Q: What is the target, and how does the starting design sit on it?

A: The target is a gamma-glutamylcyclotransferase AIG2-like domain-containing protein from Gammaproteobacteria, possibly one domain of it. All structures and outcomes here are computed rather than measured. The starting design, a 71-residue minibinder, has no reliably predicted placement.

Q: So the target sequence is: MSELLYAAYGSNLHPYRLCARVPTANLIGISHIDGYGLRFNKRGKDGSAKCSIEVAAEKTCVAVYSINTDDTAVLDLIEGLGRGYHRAIVEVSNVGPCWTYIATPEAVDNTLIPFSWYKRLVMLGCEYHDFPVAYVDAIRAIADVNDPVIDRHTVNLELVGRLEQVMHKGDFIDR

And the starting binder is: MSEELKKRVEELFELALELLKERGYTLEDFKSVRVYPSPSGLAAFKFEKKDGSSIFIIVRPNGEATFFYDA

Modelled complex:
Amino acid sequence: MSELLYAAYGSNLHPYRLCARVPTANLIGISHIDGYGLRFNKRGKDGSAKCSIEVAAEKTCVAVYSINTDDTAVLDLIEGLGRGYHRAIVEVSNVGPCWTYIATPEAVDNTLIPFSWYKRLVMLGCEYHDFPVAYVDAIRAIADVNDPVIDRHTVNLELVGRLEQVMHKGDFIDR
Amino acid sequence: MSEELKKRVEELFELALELLKERGYTLEDFKSVRVYPSPSGLAAFKFEKKDGSSIFIIVRPNGEATFFYDA
């Protein structure tokens, strides 16, 4: 069996969320991608903005995971391959080429804003990995709105709460 | 598909239905359900709503299940 390196920059940053859905994922380390900036501008199926990266004079912080190729199809599914994202190879500093997911040009919409629960998932992942405070503060400053679909808002806030309980490396069983 | 694999997928699907019901859904809320078994032993279930959006449930070999919305 073979493994690929996957660079996470958005809602898959937190290992308890990623590993619950991709059980062969193992955290390799933390780094960045030079020449890319984090954006909340991929049109989500729910009408809100989701994360992407785009070429800019910036750095995007990432967590790098090894994933057994047996599970890459599941990751493709959860990451929305063919639903506004395409897989790409990016050069991760001190690691080398990693695959990641970037919004397709037709899925980019700079007029959208993220739901508050989604932005919080991204921030929790950044905080879990101890990304620079200024990086997290820039994300915190991005406007957000509460999800108007109450059931979806509630379910995702429950997830946020569970991840908040595992900001230390430890035992957490997500349901 | 082997009989063992079919039985395993059926067991995982029953767990997915339990979580779906806990979240206030029934199968009638969806126009389709697709299964994505993995060689690692988990299965992902895609429940497509009538509006075209989906919810997903991943059931791991140990029986733990994770609910999430489409990206």

Does R23Y/P39K/D70Q in the binder improve or worsen predicted binding?

A: It worsens it. Neither version docks convincingly, so contacts cannot say why.

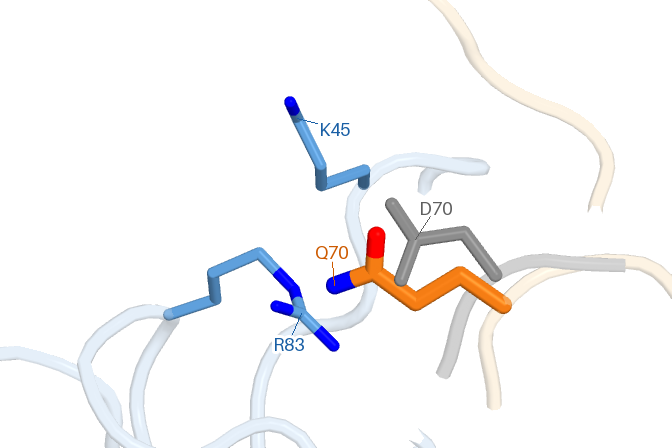
D70Q near target K45 and R83, with the old side chain gray, the new one orange and target residues blue. Here and below, any dashes link polar atoms that lie close in one sampled model; the text goes by what most predictions agree on, which may be fewer bonds.

Q: Would I58V/R60Y/T66S count as affinity-maturing?

A: No, predicted affinity erodes. These strand substitutions leave the placement unresolved.

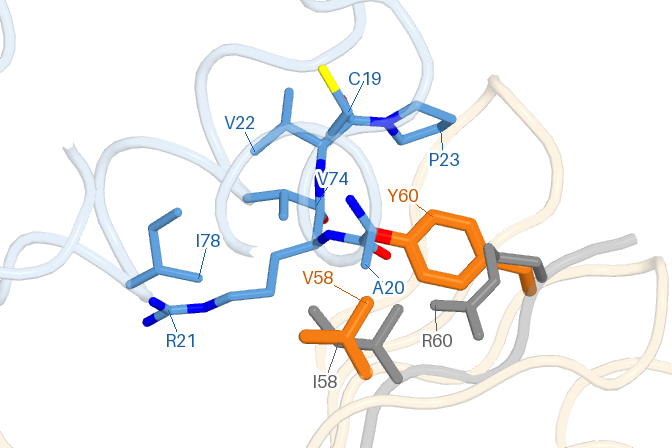
R60Y and I58V with target A20, R21, P23 and V74.

Q: Is the I58M/F68Y variant a stronger binder?

A: No, it is modelled as weaker. Both strand positions stay largely hydrophobic, but there is no trustworthy interface to interpret.

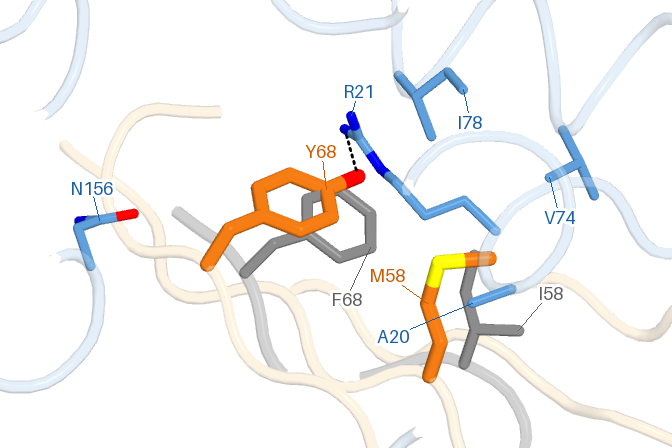
I58M and F68Y with target R21, V74 and I78.

Q: Would S38H/I58Y/A71D be worth keeping?

A: No, predicted binding declines. The placement is still uncertain, and the starting sequence remains the working design.

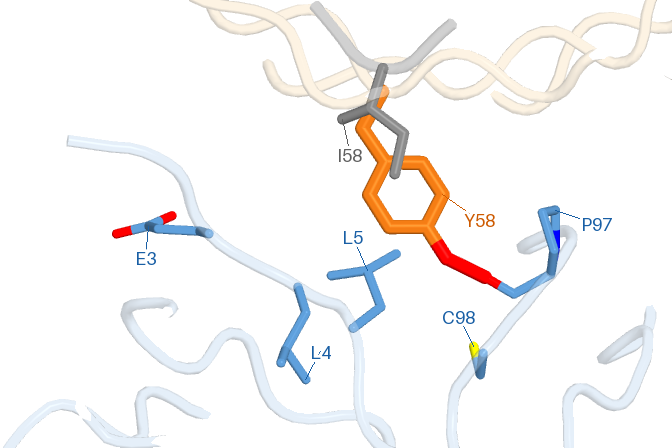
I58Y near target L4, L5 and P97, with the old binder laid onto the new pose.

Q: Would you expect L42F/A71E to help engage the target?

A: Yes, it should help greatly, and this becomes the working design. A defined pose emerges. On the binder's second strand, F42 rests against target P23, D71 and V74. The binder's terminal E71 lies against target K50 and W117 and forms a backbone-to-backbone hydrogen bond with K45. A broad ring and an acid near lysines plausibly anchor separate patches, though their contributions cannot be separated.

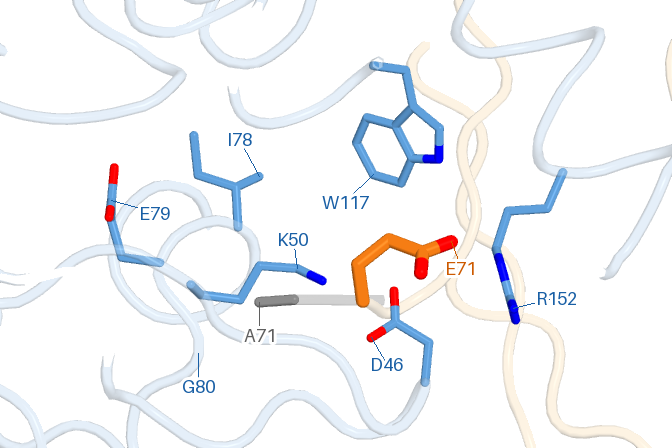
A71E with target K50, E79 and W117.

Q: Does F42L/A44P/R60K improve or worsen binding?

A: It sharply worsens predicted binding. Leucine at 42 loses target D71, and lysine at 60 loses target A20. Proline at 44 adds contact with target L77, but may distort its strand because it lacks a backbone hydrogen-bond donor.

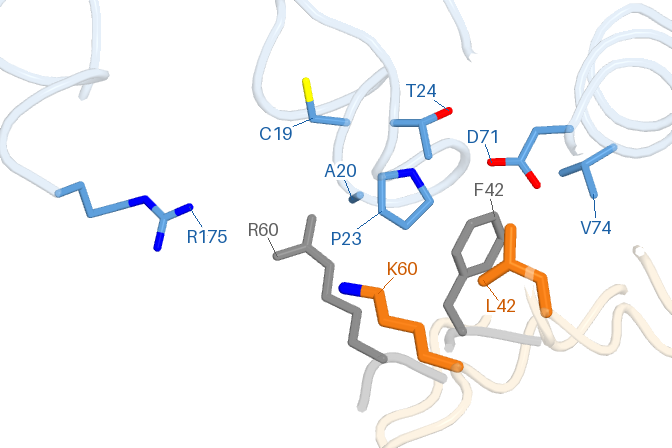
F42L and R60K with target A20, P23, D71 and V74.

Q: Would F56E/F68L mature affinity?

A: No, predicted affinity collapses, and the pose becomes unreliable. Binder F56 covers target L77 in the working design, while F68 covers target R21 and I78. A charge and a smaller side chain probably suit this greasy surface poorly.

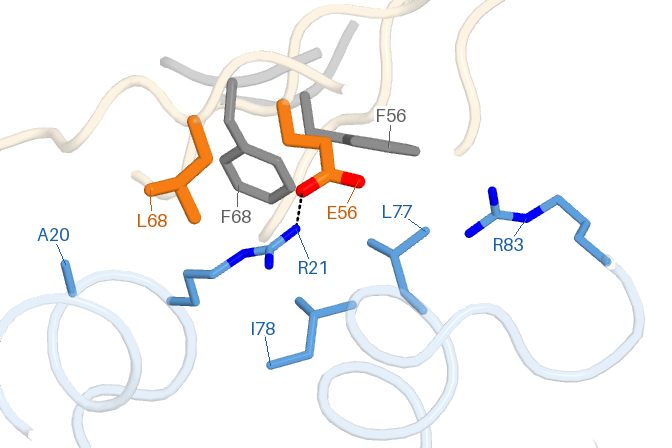
F68L and F56E with target R21, L77 and I78.

Q: Is R23F/Y36M/F42N stronger?

A: No, it is predicted to be much weaker. Binder F23 sits more firmly against target V155, and M36 adds target A73 to its L77 contact. However, N42 keeps only target P23, losing D71 and V74. That lost coverage is a plausible cause.

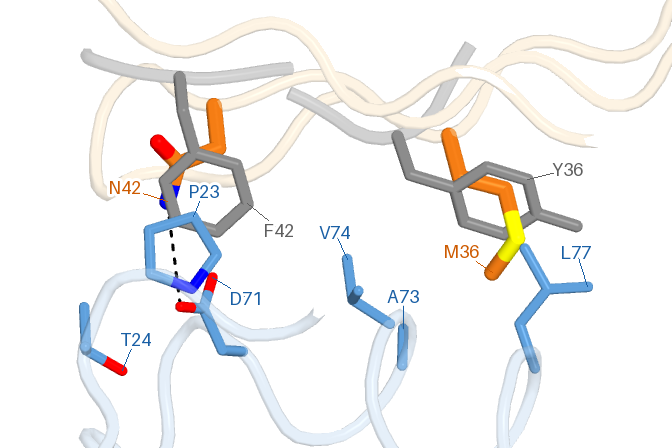
F42N and Y36M with target P23, D71, A73, V74 and L77.

Q: Would R23Y/T66S be worth adopting?

A: Not especially; predicted binding barely changes, so it is set aside. Tyrosine on the binder's helix leans on target V155, which arginine only grazes. Serine at 66 loses threonine's packing and hydrogen bond to the backbone of target A20. The effects may cancel.

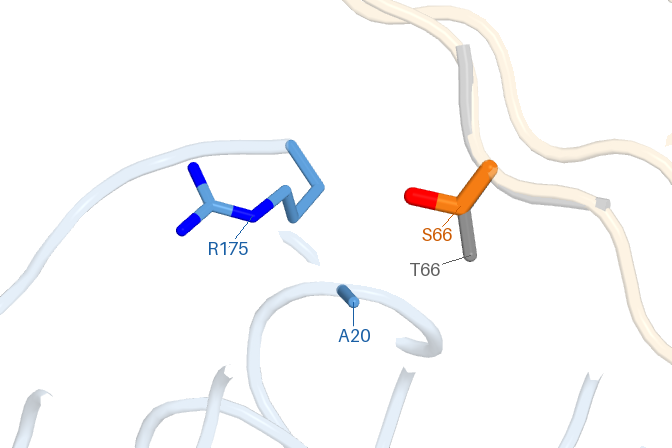
T66S with target A20 and R175.

Q: Should R23N/P39K/S53Y help engagement?

A: Yes, it is expected to help, and it becomes the working design. In a binder loop, K39 turns proline's simple contact with target D70 into a salt bridge. Y53 reaches where serine makes no lasting contact, lying against target K45 and D46 and hydrogen-bonding to R152. N23 only brushes target V155. Binder Y36 also trades target L77 for hydrogen bonds to D70 and D71. Any of these gains could contribute.

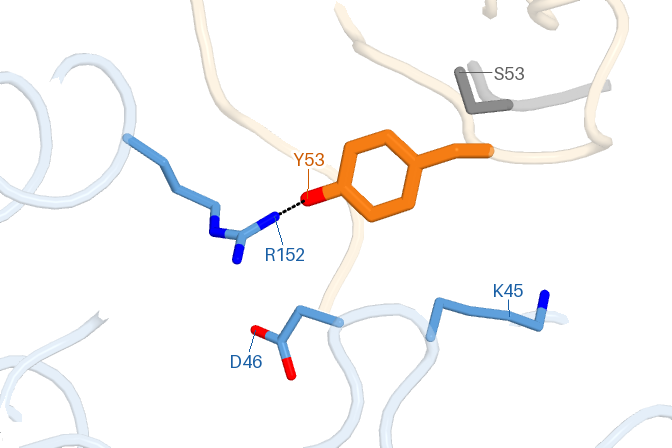
S53Y with target K45, D46 and R152.

Q: Does K46I/R60Y/F68D improve or worsen things?

A: It greatly worsens predicted binding. Isoleucine at 46 keeps target L77 and removes a positive charge near R83. Tyrosine at 60 shifts a hydrogen bond from target C19's backbone to A20's. Aspartate at 68 forms a salt bridge with target R17 but abandons R21 and I78, which may outweigh the electrostatic gains.

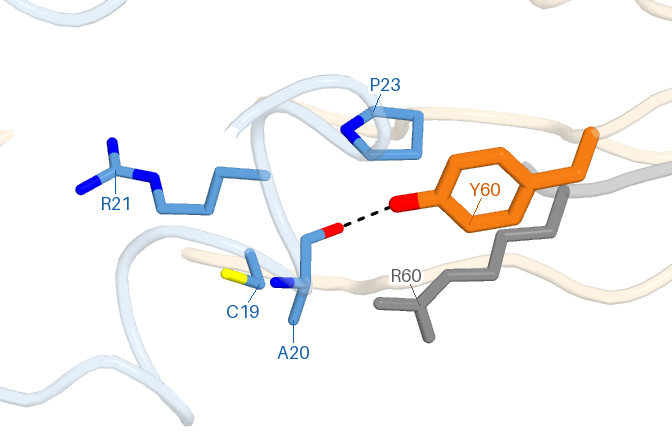
R60Y with target C19, A20, R21 and P23.

Q: Would N23A/Y53E/F68M mature affinity?

A: No, modelled affinity falls steeply. Alanine at 23 no longer reaches the target. Binder E53 pairs with target R152 but loses K45 and D46, and M68 loses target I78. Again, a new salt bridge apparently cannot replace aromatic packing.

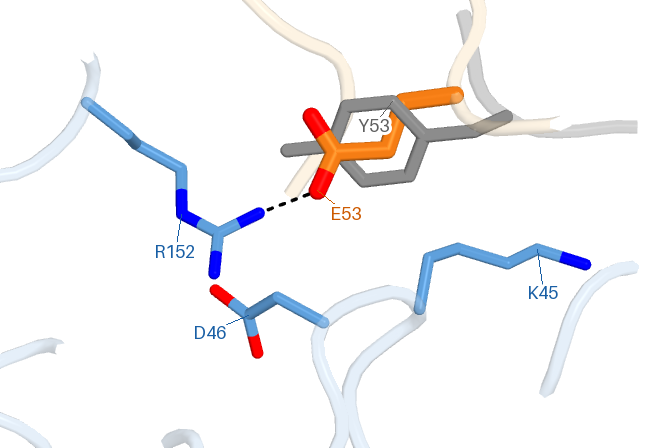
Y53E with target K45, D46 and R152.

Q: Is N23Y/A44V stronger?

A: No, it is predicted to be weaker. Binder Y23 and V44 press closer to target V155 and V74, respectively, but binder Y36 loses its hydrogen bonds and returns to target L77. The branched valine may nudge the sheet out of position.

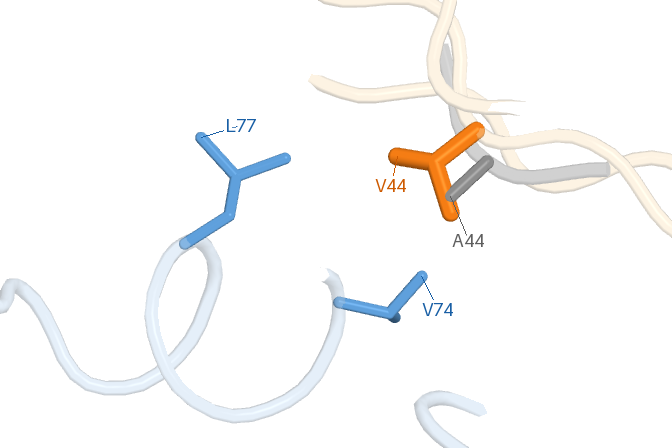
A44V with target V74 and L77.

Q: Would Y36L/K39R/F42Q be worth keeping?

A: No, predicted binding declines severely. Binder R39 preserves the salt bridge to target D70, but L36 loses tyrosine's hydrogen bonds and its contact with target V74. Q42 hydrogen-bonds to target D71 while giving up T24 and V74. Removing both rings probably leaves this patch poorly covered.

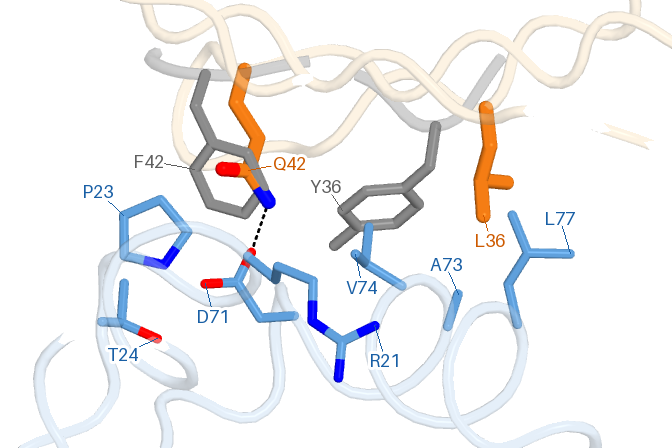
Y36L and F42Q with target P23, T24, D71 and V74.

Q: Would you expect N23Y/Y25K/S54A to help?

A: Yes, it should, and it becomes the working design. Binder Y23 settles against target V155, and binder E71 gains a hydrogen bond to target S11, though it also nears the like-charged E79. Positions 25 and 54 make no persistent target contact before or after. Since N23Y also appears in a losing step, tyrosine cannot take sole credit.

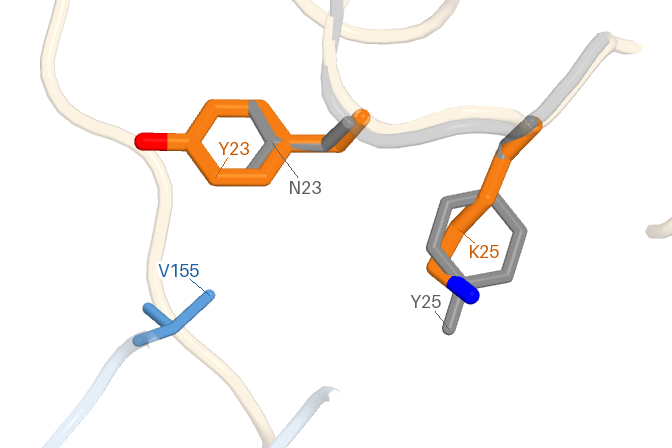
N23Y and Y25K with target V155.

Q: Does R34F/Y36F improve or worsen binding?

A: Neither; the prediction looks neutral, and the working design stays. Position 34 loses a faint contact with target L77. Binder F36 gives up the hydrogen bonds to target D70 and D71 but still covers A73 and V74. The ring may matter more than its hydroxyl, although binder S40 gains a possibly compensating hydrogen bond to target N68.

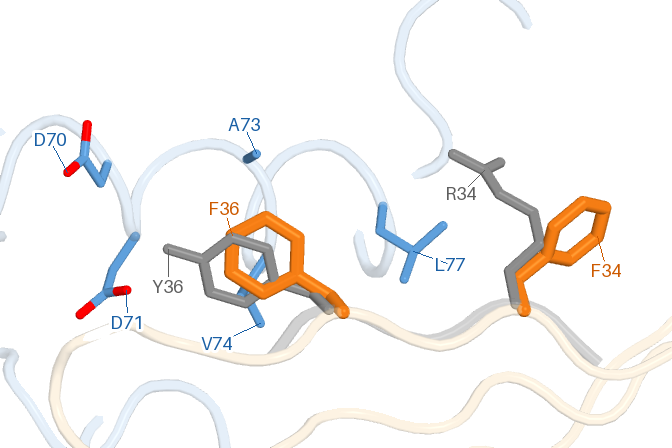
Y36F and R34F with target D70, D71, A73 and V74.

Q: Would S38N/E71M count as affinity-maturing?

A: No, predicted affinity erodes badly. Binder N38 keeps the hydrogen bond to target D71 and adds one to D70's backbone, while binder Y36 loses its own. Methionine at 71 retains the contacts with target K45, K50 and Y118, but loses glutamate's salt bridges to R17 and R21 and its hydrogen bond to S11. This basic pocket appears to need the acid.

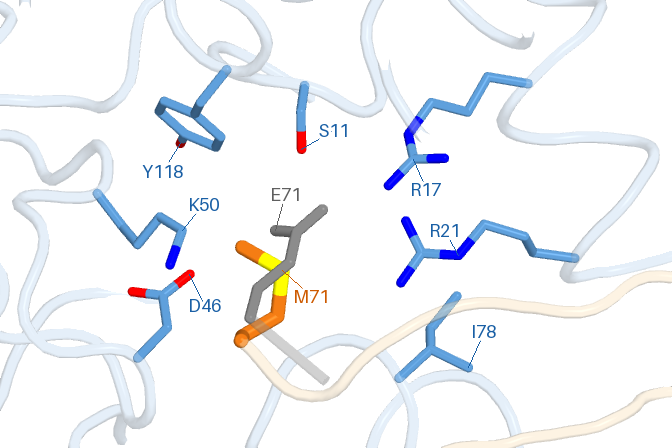
E71M with target S11, R17, R21, K50 and Y118.

Q: Which design is best overall?

A: The one carrying R23Y/Y25K/P39K/L42F/S53Y/S54A/A71E. Its modelled interface is confident, and its predicted binding is far better than the start's.

Its sequence is: MSEELKKRVEELFELALELLKEYGKTLEDFKSVRVYPSKSGFAAFKFEKKDGYAIFIIVRPNGEATFFYDE

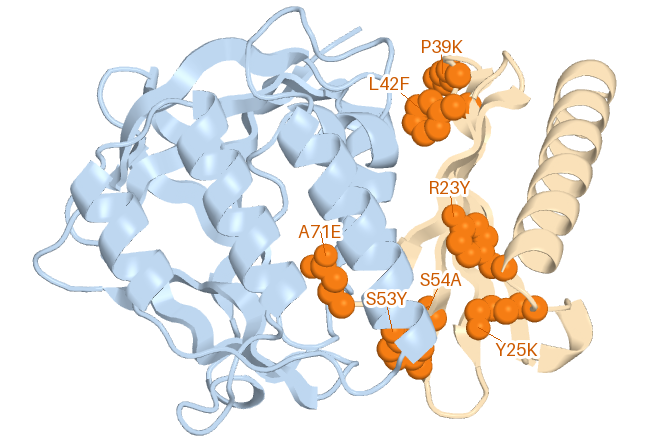
The final complex, with the target pale blue, the binder pale orange and side chains differing from the start as orange spheres.

Q: What does this target want from a binder?

A: The predictions favor an aromatic sheet face bordered by matched charges. Binder F42 covers target P23, T24 and V74, a ring at 36 covers A73 and V74, and F56 and F68 cover L77, I78 and R21. At the edges, binder Y53 meets target K45, D46 and R152, and Y23 meets V155.

Among polar contacts, they favor binder E71 beside target R17 and R21, and a positive residue at 39 facing target D70. The best design also keeps R60 hydrogen-bonded to target C19's backbone and a small alanine at 44.

They disfavor replacing the central rings with aliphatic or polar side chains, even for a new salt bridge, as well as putting proline or valine at 44 or removing the charge at 71. Because substitutions always come in groups, each single-position preference remains an inference.